Editing a nanobody against a Pseudomonas DUF2218 protein

An arginine on a helix, next to a methionine and one turn from a histidine, marked the site where a nanobody met its target, a DUF2218 domain-containing protein from Pseudomonas.

Target sequence: MPESRATVSTEHAVRCVTRLCRHWSHKFQVSFDESRGEIFFDPARCVLTVIEGGLQVLIEAPDEATLDQLEPVVADHLQRMVADEALQISWQR

Starting nanobody sequence: EVQLLESGGGEVQPGGSLRLSCAASGFTLGDYYIHWYRQAPGKQREWVSTIFFDGDIDYASSVKGRFTISRDNAKNTLYLQMSSLRAEDTAVYYCAKFGDGPFTTGEDDYWGQGTLVTVKP

Folding the sequences together gives this model.
Amino acid sequence: MPESRATVSTEHAVRCVTRLCRHWSHKFQVSFDESRGEIFFDPARCVLTVIEGGLQVLIEAPDEATLDQLEPVVADHLQRMVADEALQISWQR
Amino acid sequence: EVQLLESGGGEVQPGGSLRLSCAASGFTLGDYYIHWYRQAPGKQREWVSTIFFDGDIDYASSVKGRFTISRDNAKNTLYLQMSSLRAEDTAVYYCAKFGDGPFTTGEDDYWGQGTLVTVKP
């Protein structure tokens, strides 16, 4: 599966993971704790992992067109979870 | 149809208090996170506070300790209790519901029309 990844520096990594996963849990299958979240958009998925100084974000999708669609959606929603902090999100494939 | 209607704005003296309301229709407010934003004349819209569907709450640093967000699920209404108001709190206050993103067809972000709060100089 095509993948896209970002490493995001933030003081609020746990907040990003838990808030994003709670936001989407009413619509998608989601599994999360304070260190990791997994969101199934079926057939795509997003994995967020808390690391020192921020988080890593993985998107797996069936094709590059779906990655093109999901990258801005995930980035926008992450930014909304920590409205006081400007996030720098750069996707790598 | 999703609608958000703010009320409770007005003029107030510095140090005063106001309570804003946001009546929601077309969706169950307790199933979503809902926000307060404000826009002062000549400025960009700025985030004020969020209440999440599980009751978690966050505030902008400029209002923390002075503003309290809450909701009444029976009335489908969001509130913002403002105290210790200052001239810099003068703005149009909006409530907002964010959409679920484009991957699942099509809820857009929804904003109310706003309610004006004026804190006298």

All structures and binding effects here were a model's predictions, not measurements. Residues are numbered sequentially along each chain, without an antibody numbering scheme.

That arginine, target Arg80, initially lay against Phe98 and paired with Asp109 in the binder's CDR3. Each round edited the template, meaning the best nanobody so far.

Modeling suggested that, upon Phe52Tyr, Asp56Tyr and Asp58Thr in CDR2, the binder lost affinity. All three original residues had reached target Arg19, and Asp58 had formed salt bridges with it and Arg15. The variant could not be placed reliably, but removing two acids beside arginines was a plausible cost.

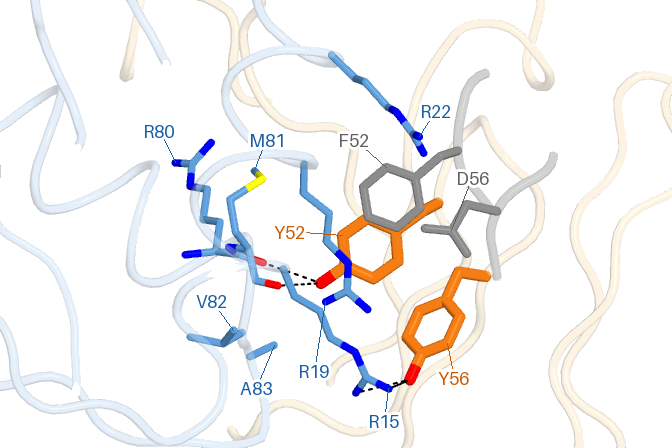
Phe52Tyr and Asp56Tyr, with old side chains in gray, new ones in orange and target residues, including Arg15 and Arg19, in blue. Each close-up shows one of several predicted models, with close polar atoms joined by dashes; the discussion ignores those that don't recur across predictions.

Relative to the template, Phe98Gln made the nanobody a better predicted binder. Phenylalanine had touched only target Arg80, whereas glutamine also reached His23 and His77, and binder His35 gained a hydrogen bond to Arg80. An amide probably suited these polar neighbors. The edit was kept.

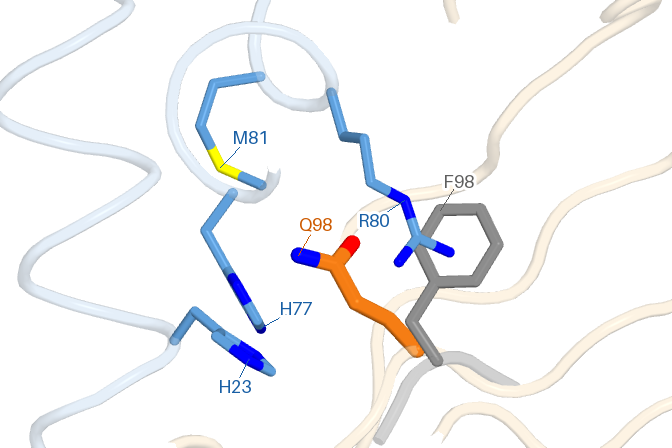
Phe98Gln with target His23, His77 and Arg80.

What Asp100Leu in CDR3 produced was essentially unaltered predicted binding. Leucine kept the backbone hydrogen bond to target Trp24 and lost a salt bridge to Lys27, perhaps offset by new packing against His23 and His26. The template stayed.

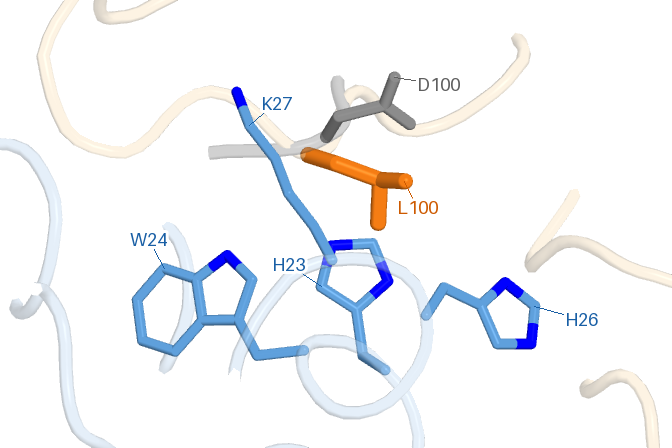
Asp100Leu with target His23, Trp24, His26 and Lys27.

Upon Tyr33Phe, Phe52Tyr and Phe53Ile, the binder lost modeled affinity. Tyr52 gained a hydrogen bond to the backbone of target Ala83, but position 33 lost its bond to the Arg19 backbone, and Ile53 gave up packing against Arg22 and His26. The round could not single out one cause.

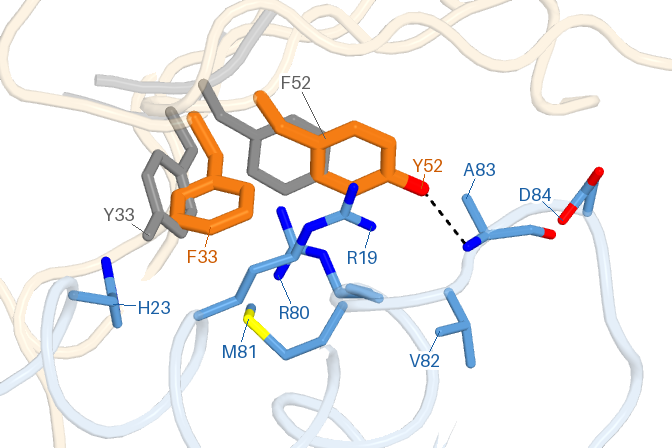
Tyr33Phe and Phe52Tyr with target Arg19, Met81 and Ala83.

Phe53Tyr made an equivalent predicted binder and was not adopted. The new side chain hydrogen-bonded to the backbone of target Arg22 but no longer rested on His23 and His26, apparently an even trade.

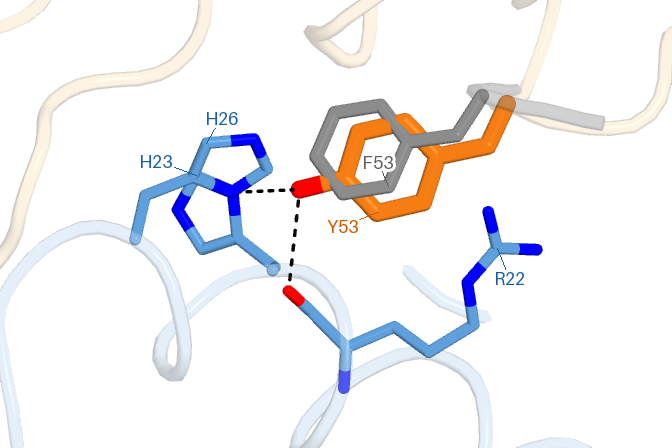
Phe53Tyr with target Arg22, His23 and His26.

Together, Gln98Lys, Pro102Trp and Thr104Leu produced weaker computed binding. Lys98 put a positive charge beside target Arg80, a likely repulsion. The binder shifted, and Trp102 found no stable contact where proline had touched target Phe28, Phe41 and Leu70, although Leu104 reached the latter two.

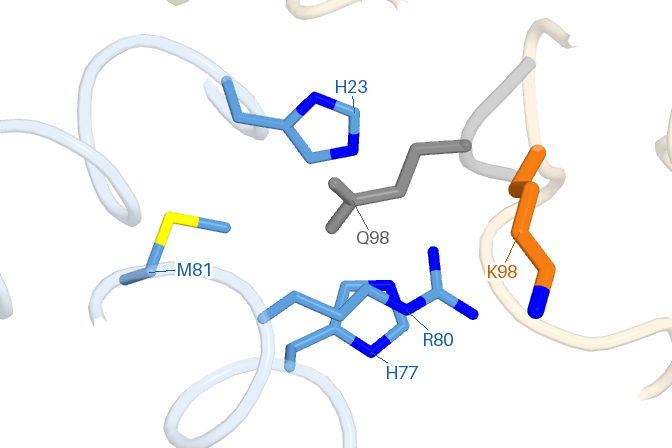
Gln98Lys with target His23, His77 and Arg80.

Modeling suggested that Tyr33Phe alone cost the binder affinity. This CDR1 ring still lay against target His23 and Met81, but without its hydroxyl it could not bond to the Arg19 backbone. Binder Asp100 also lost its hold on target Trp24 and Lys27, so the disturbance may have spread to CDR3.

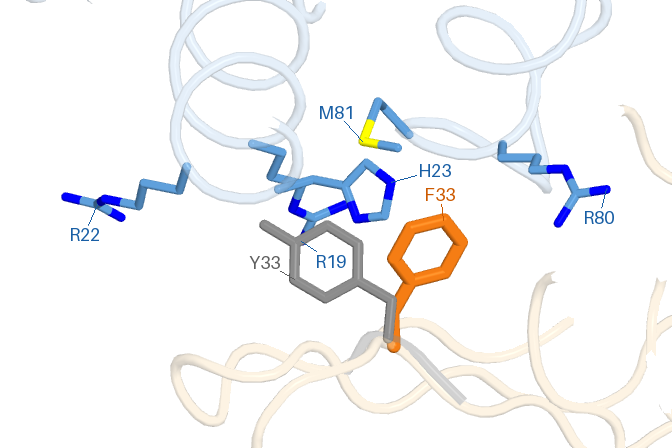
Tyr33Phe with target Arg19, His23 and Met81.

Compared with the template, Gln98Leu made a poorer predicted binder. No trustworthy pose emerged, but a nonpolar side chain presumably fitted less well among target His23, His77 and Arg80.

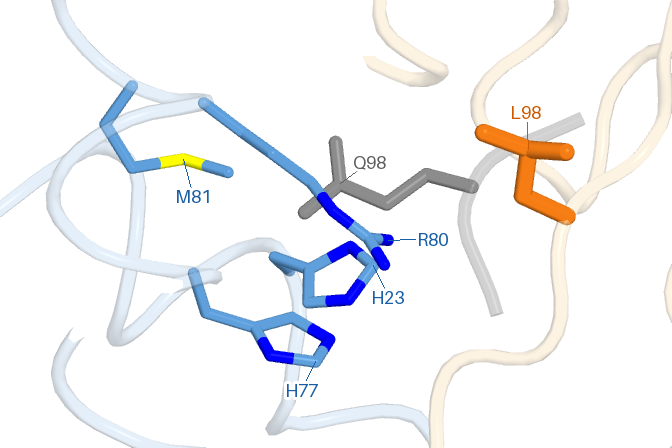
Gln98Leu with target His23, His77 and Arg80.

What Gly99Lys produced was weaker modeled binding. The glycine backbone had hydrogen-bonded to target His23 and His77, while lysine made no lasting contact. Having no side chain probably let CDR3 approach the histidines closely.

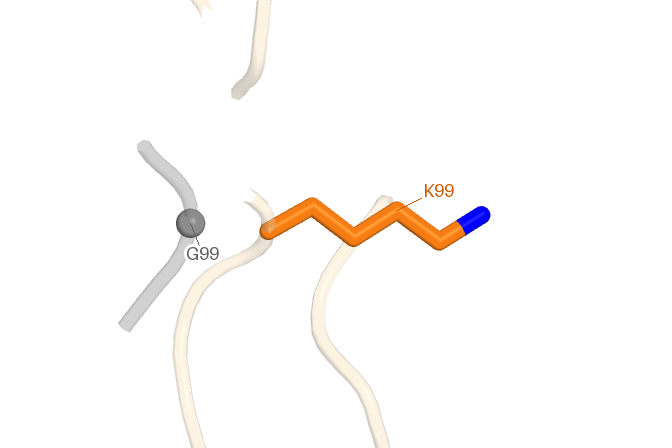
Gly99Lys, with no target residue near enough to draw.

Upon His35Trp, Gln98Asn and Gly99Thr, the binder was predicted to lose affinity. Asn98 hydrogen-bonded to target Arg80 but lacked glutamine's histidine contacts, Trp35 only grazed Arg80, and Thr99 lost both backbone bonds. Any of these could have contributed.

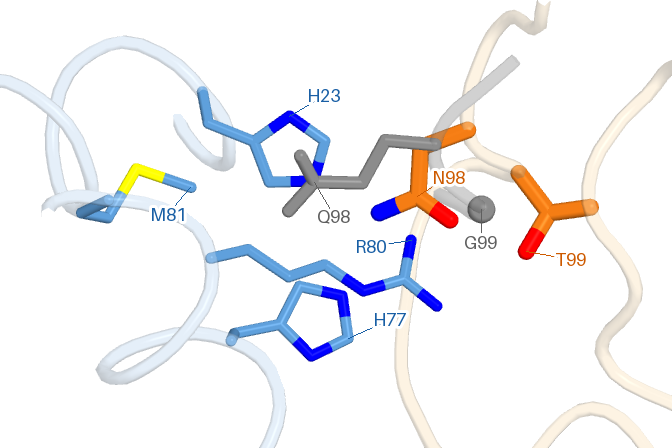
Gln98Asn and Gly99Thr with target His23, His77 and Arg80.

Pro102Leu left the nanobody an equivalent binder in the model. Leucine added target Trp24 to proline's hydrophobic contacts, but neighboring binder Phe103 came away from Phe41 and Leu70. Packing seemed merely redistributed, and the template kept proline.

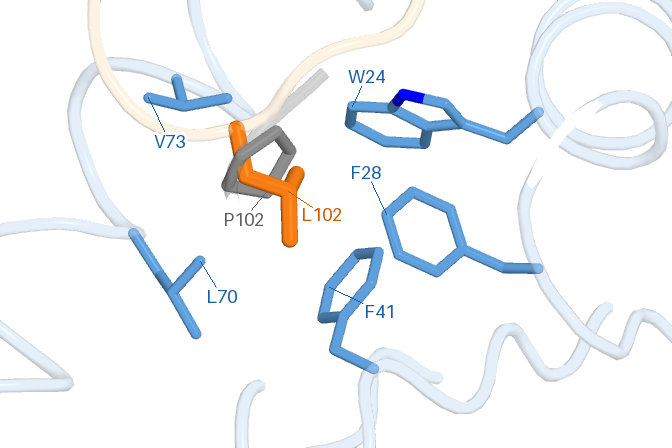
Pro102Leu with target Trp24, Phe28, Phe41 and Leu70.

What Gly106Glu in CDR3 produced was tighter predicted binding. Neither residue touched the target consistently in this round, so the contacts did not explain the gain. Glu106 joined Gln98 in the template.

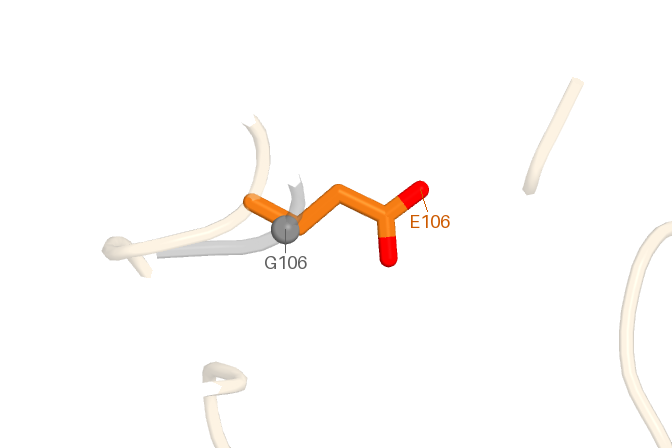
Gly106Glu, with no target residue near enough to draw.

Modeling suggested that, upon Gln98Tyr, the binder lost affinity. Glutamine had contacted target His23 and Arg80 and, in this template, hydrogen-bonded to His77. Tyrosine, like the original phenylalanine, touched only Arg80, suggesting that a ring could not engage the histidines.

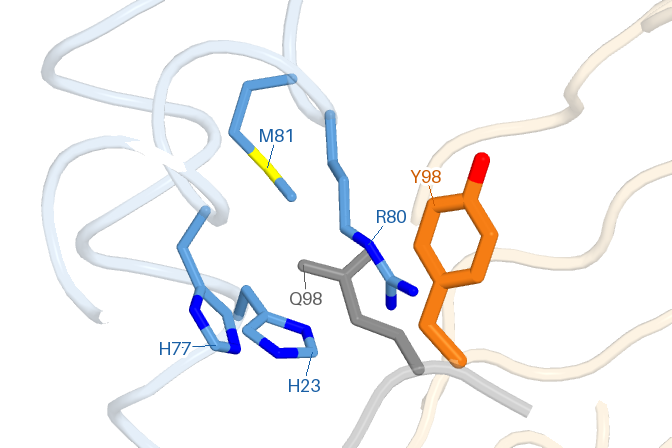
Gln98Tyr with target His23, His77 and Arg80.

Relative to the template, His35Tyr in CDR1 made a poorer predicted binder. Tyrosine leaned against target Arg80, which histidine now only brushed, so the contacts offered no clear reason for the loss.

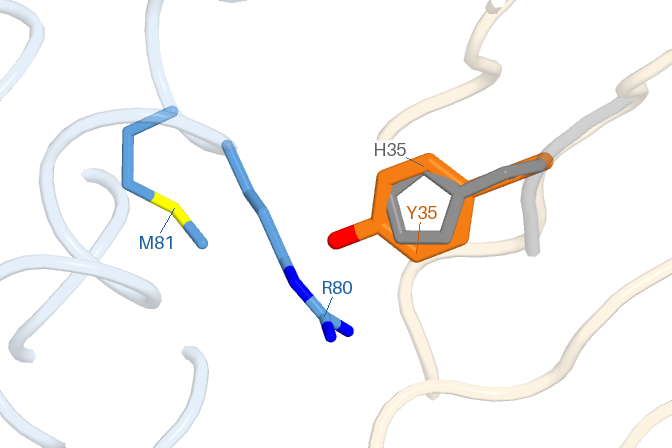
His35Tyr with target Arg80 and Met81.

Asp56Pro produced far weaker computed binding. A salt bridge to target Arg19 gave way to a glancing contact. Proline also restricts the backbone and may have distorted CDR2, so the lost charge was not necessarily the whole cause.

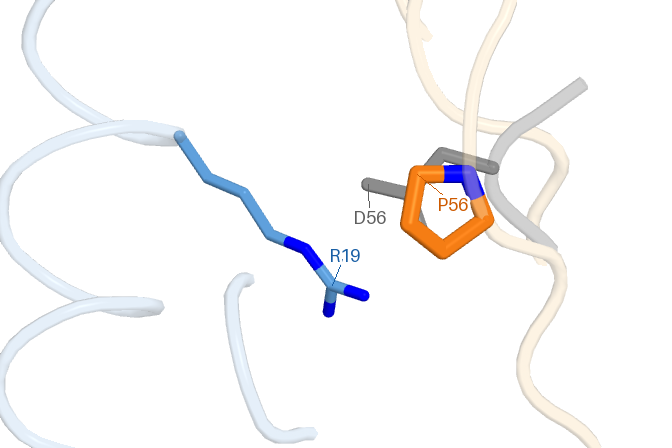
Asp56Pro with target Arg19.

Modeling suggested that, upon Tyr33Ile, Phe53Asp and Phe103Tyr, the binder gained a great deal of affinity. Asp53 formed a salt bridge with target Arg22, against which binder Asp54 now also packed. Ile33 kept target His23 and Met81 but lost Arg19, while Tyr103 kept Gln69 and Leu70 but lost Thr66. The new charge pair was a plausible contributor, though no variant isolated it. All three edits were kept.

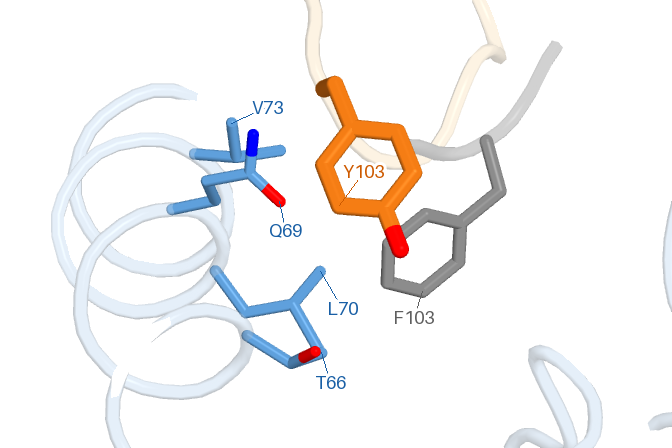
Phe103Tyr, with the old binder laid onto the new pose, near target Thr66, Gln69 and Leu70.

The best design overall carried Tyr33Ile, Phe53Asp, Phe98Gln, Phe103Tyr and Gly106Glu, and was predicted to bind far better than the starting nanobody.

Final sequence: EVQLLESGGGEVQPGGSLRLSCAASGFTLGDYIIHWYRQAPGKQREWVSTIFDDGDIDYASSVKGRFTISRDNAKNTLYLQMSSLRAEDTAVYYCAKQGDGPYTTEEDDYWGQGTLVTVKP

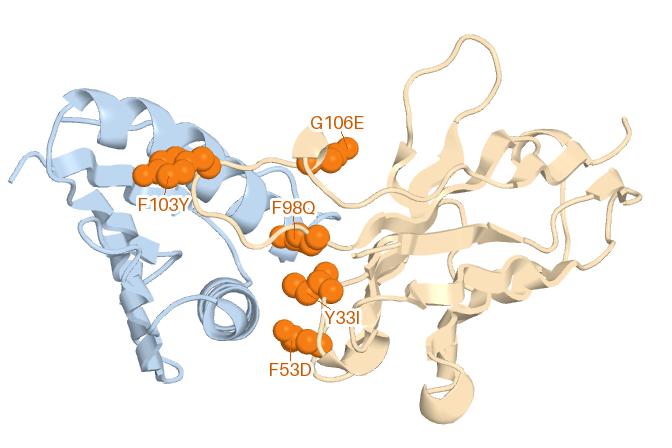
The final complex, with the target in pale blue, the binder in pale orange and side chains that differ from the start as orange spheres.

The predictions favored an acidic CDR2 facing the target's arginines, with binder Asp53 and Asp54 at Arg22, and Asp56 and Asp58 at Arg19. Around target His23, His77 and Arg80, they favored glutamine at binder position 98 and glycine at 99, with Asp109 pairing with the arginine. Binder positions 102 and 103 covered the hydrophobic patch of target Phe28, Phe41 and Leu70, using proline or leucine followed by an aromatic ring. Position 33 supplied nonpolar bulk against target His23 and Met81. Tyrosine outperformed phenylalanine there, yet the best design carried isoleucine, so the hydroxyl was dispensable in that combination. Glutamate was preferred at 106 for reasons that remained unclear.

The predictions disfavored phenylalanine, tyrosine or leucine at binder position 98, lysine at 99, tyrosine at 35 and, most strongly, proline at 56. Stripping acids from CDR2 and placing a positive charge beside target Arg80 also looked best avoided, although neither effect was separated from other changes.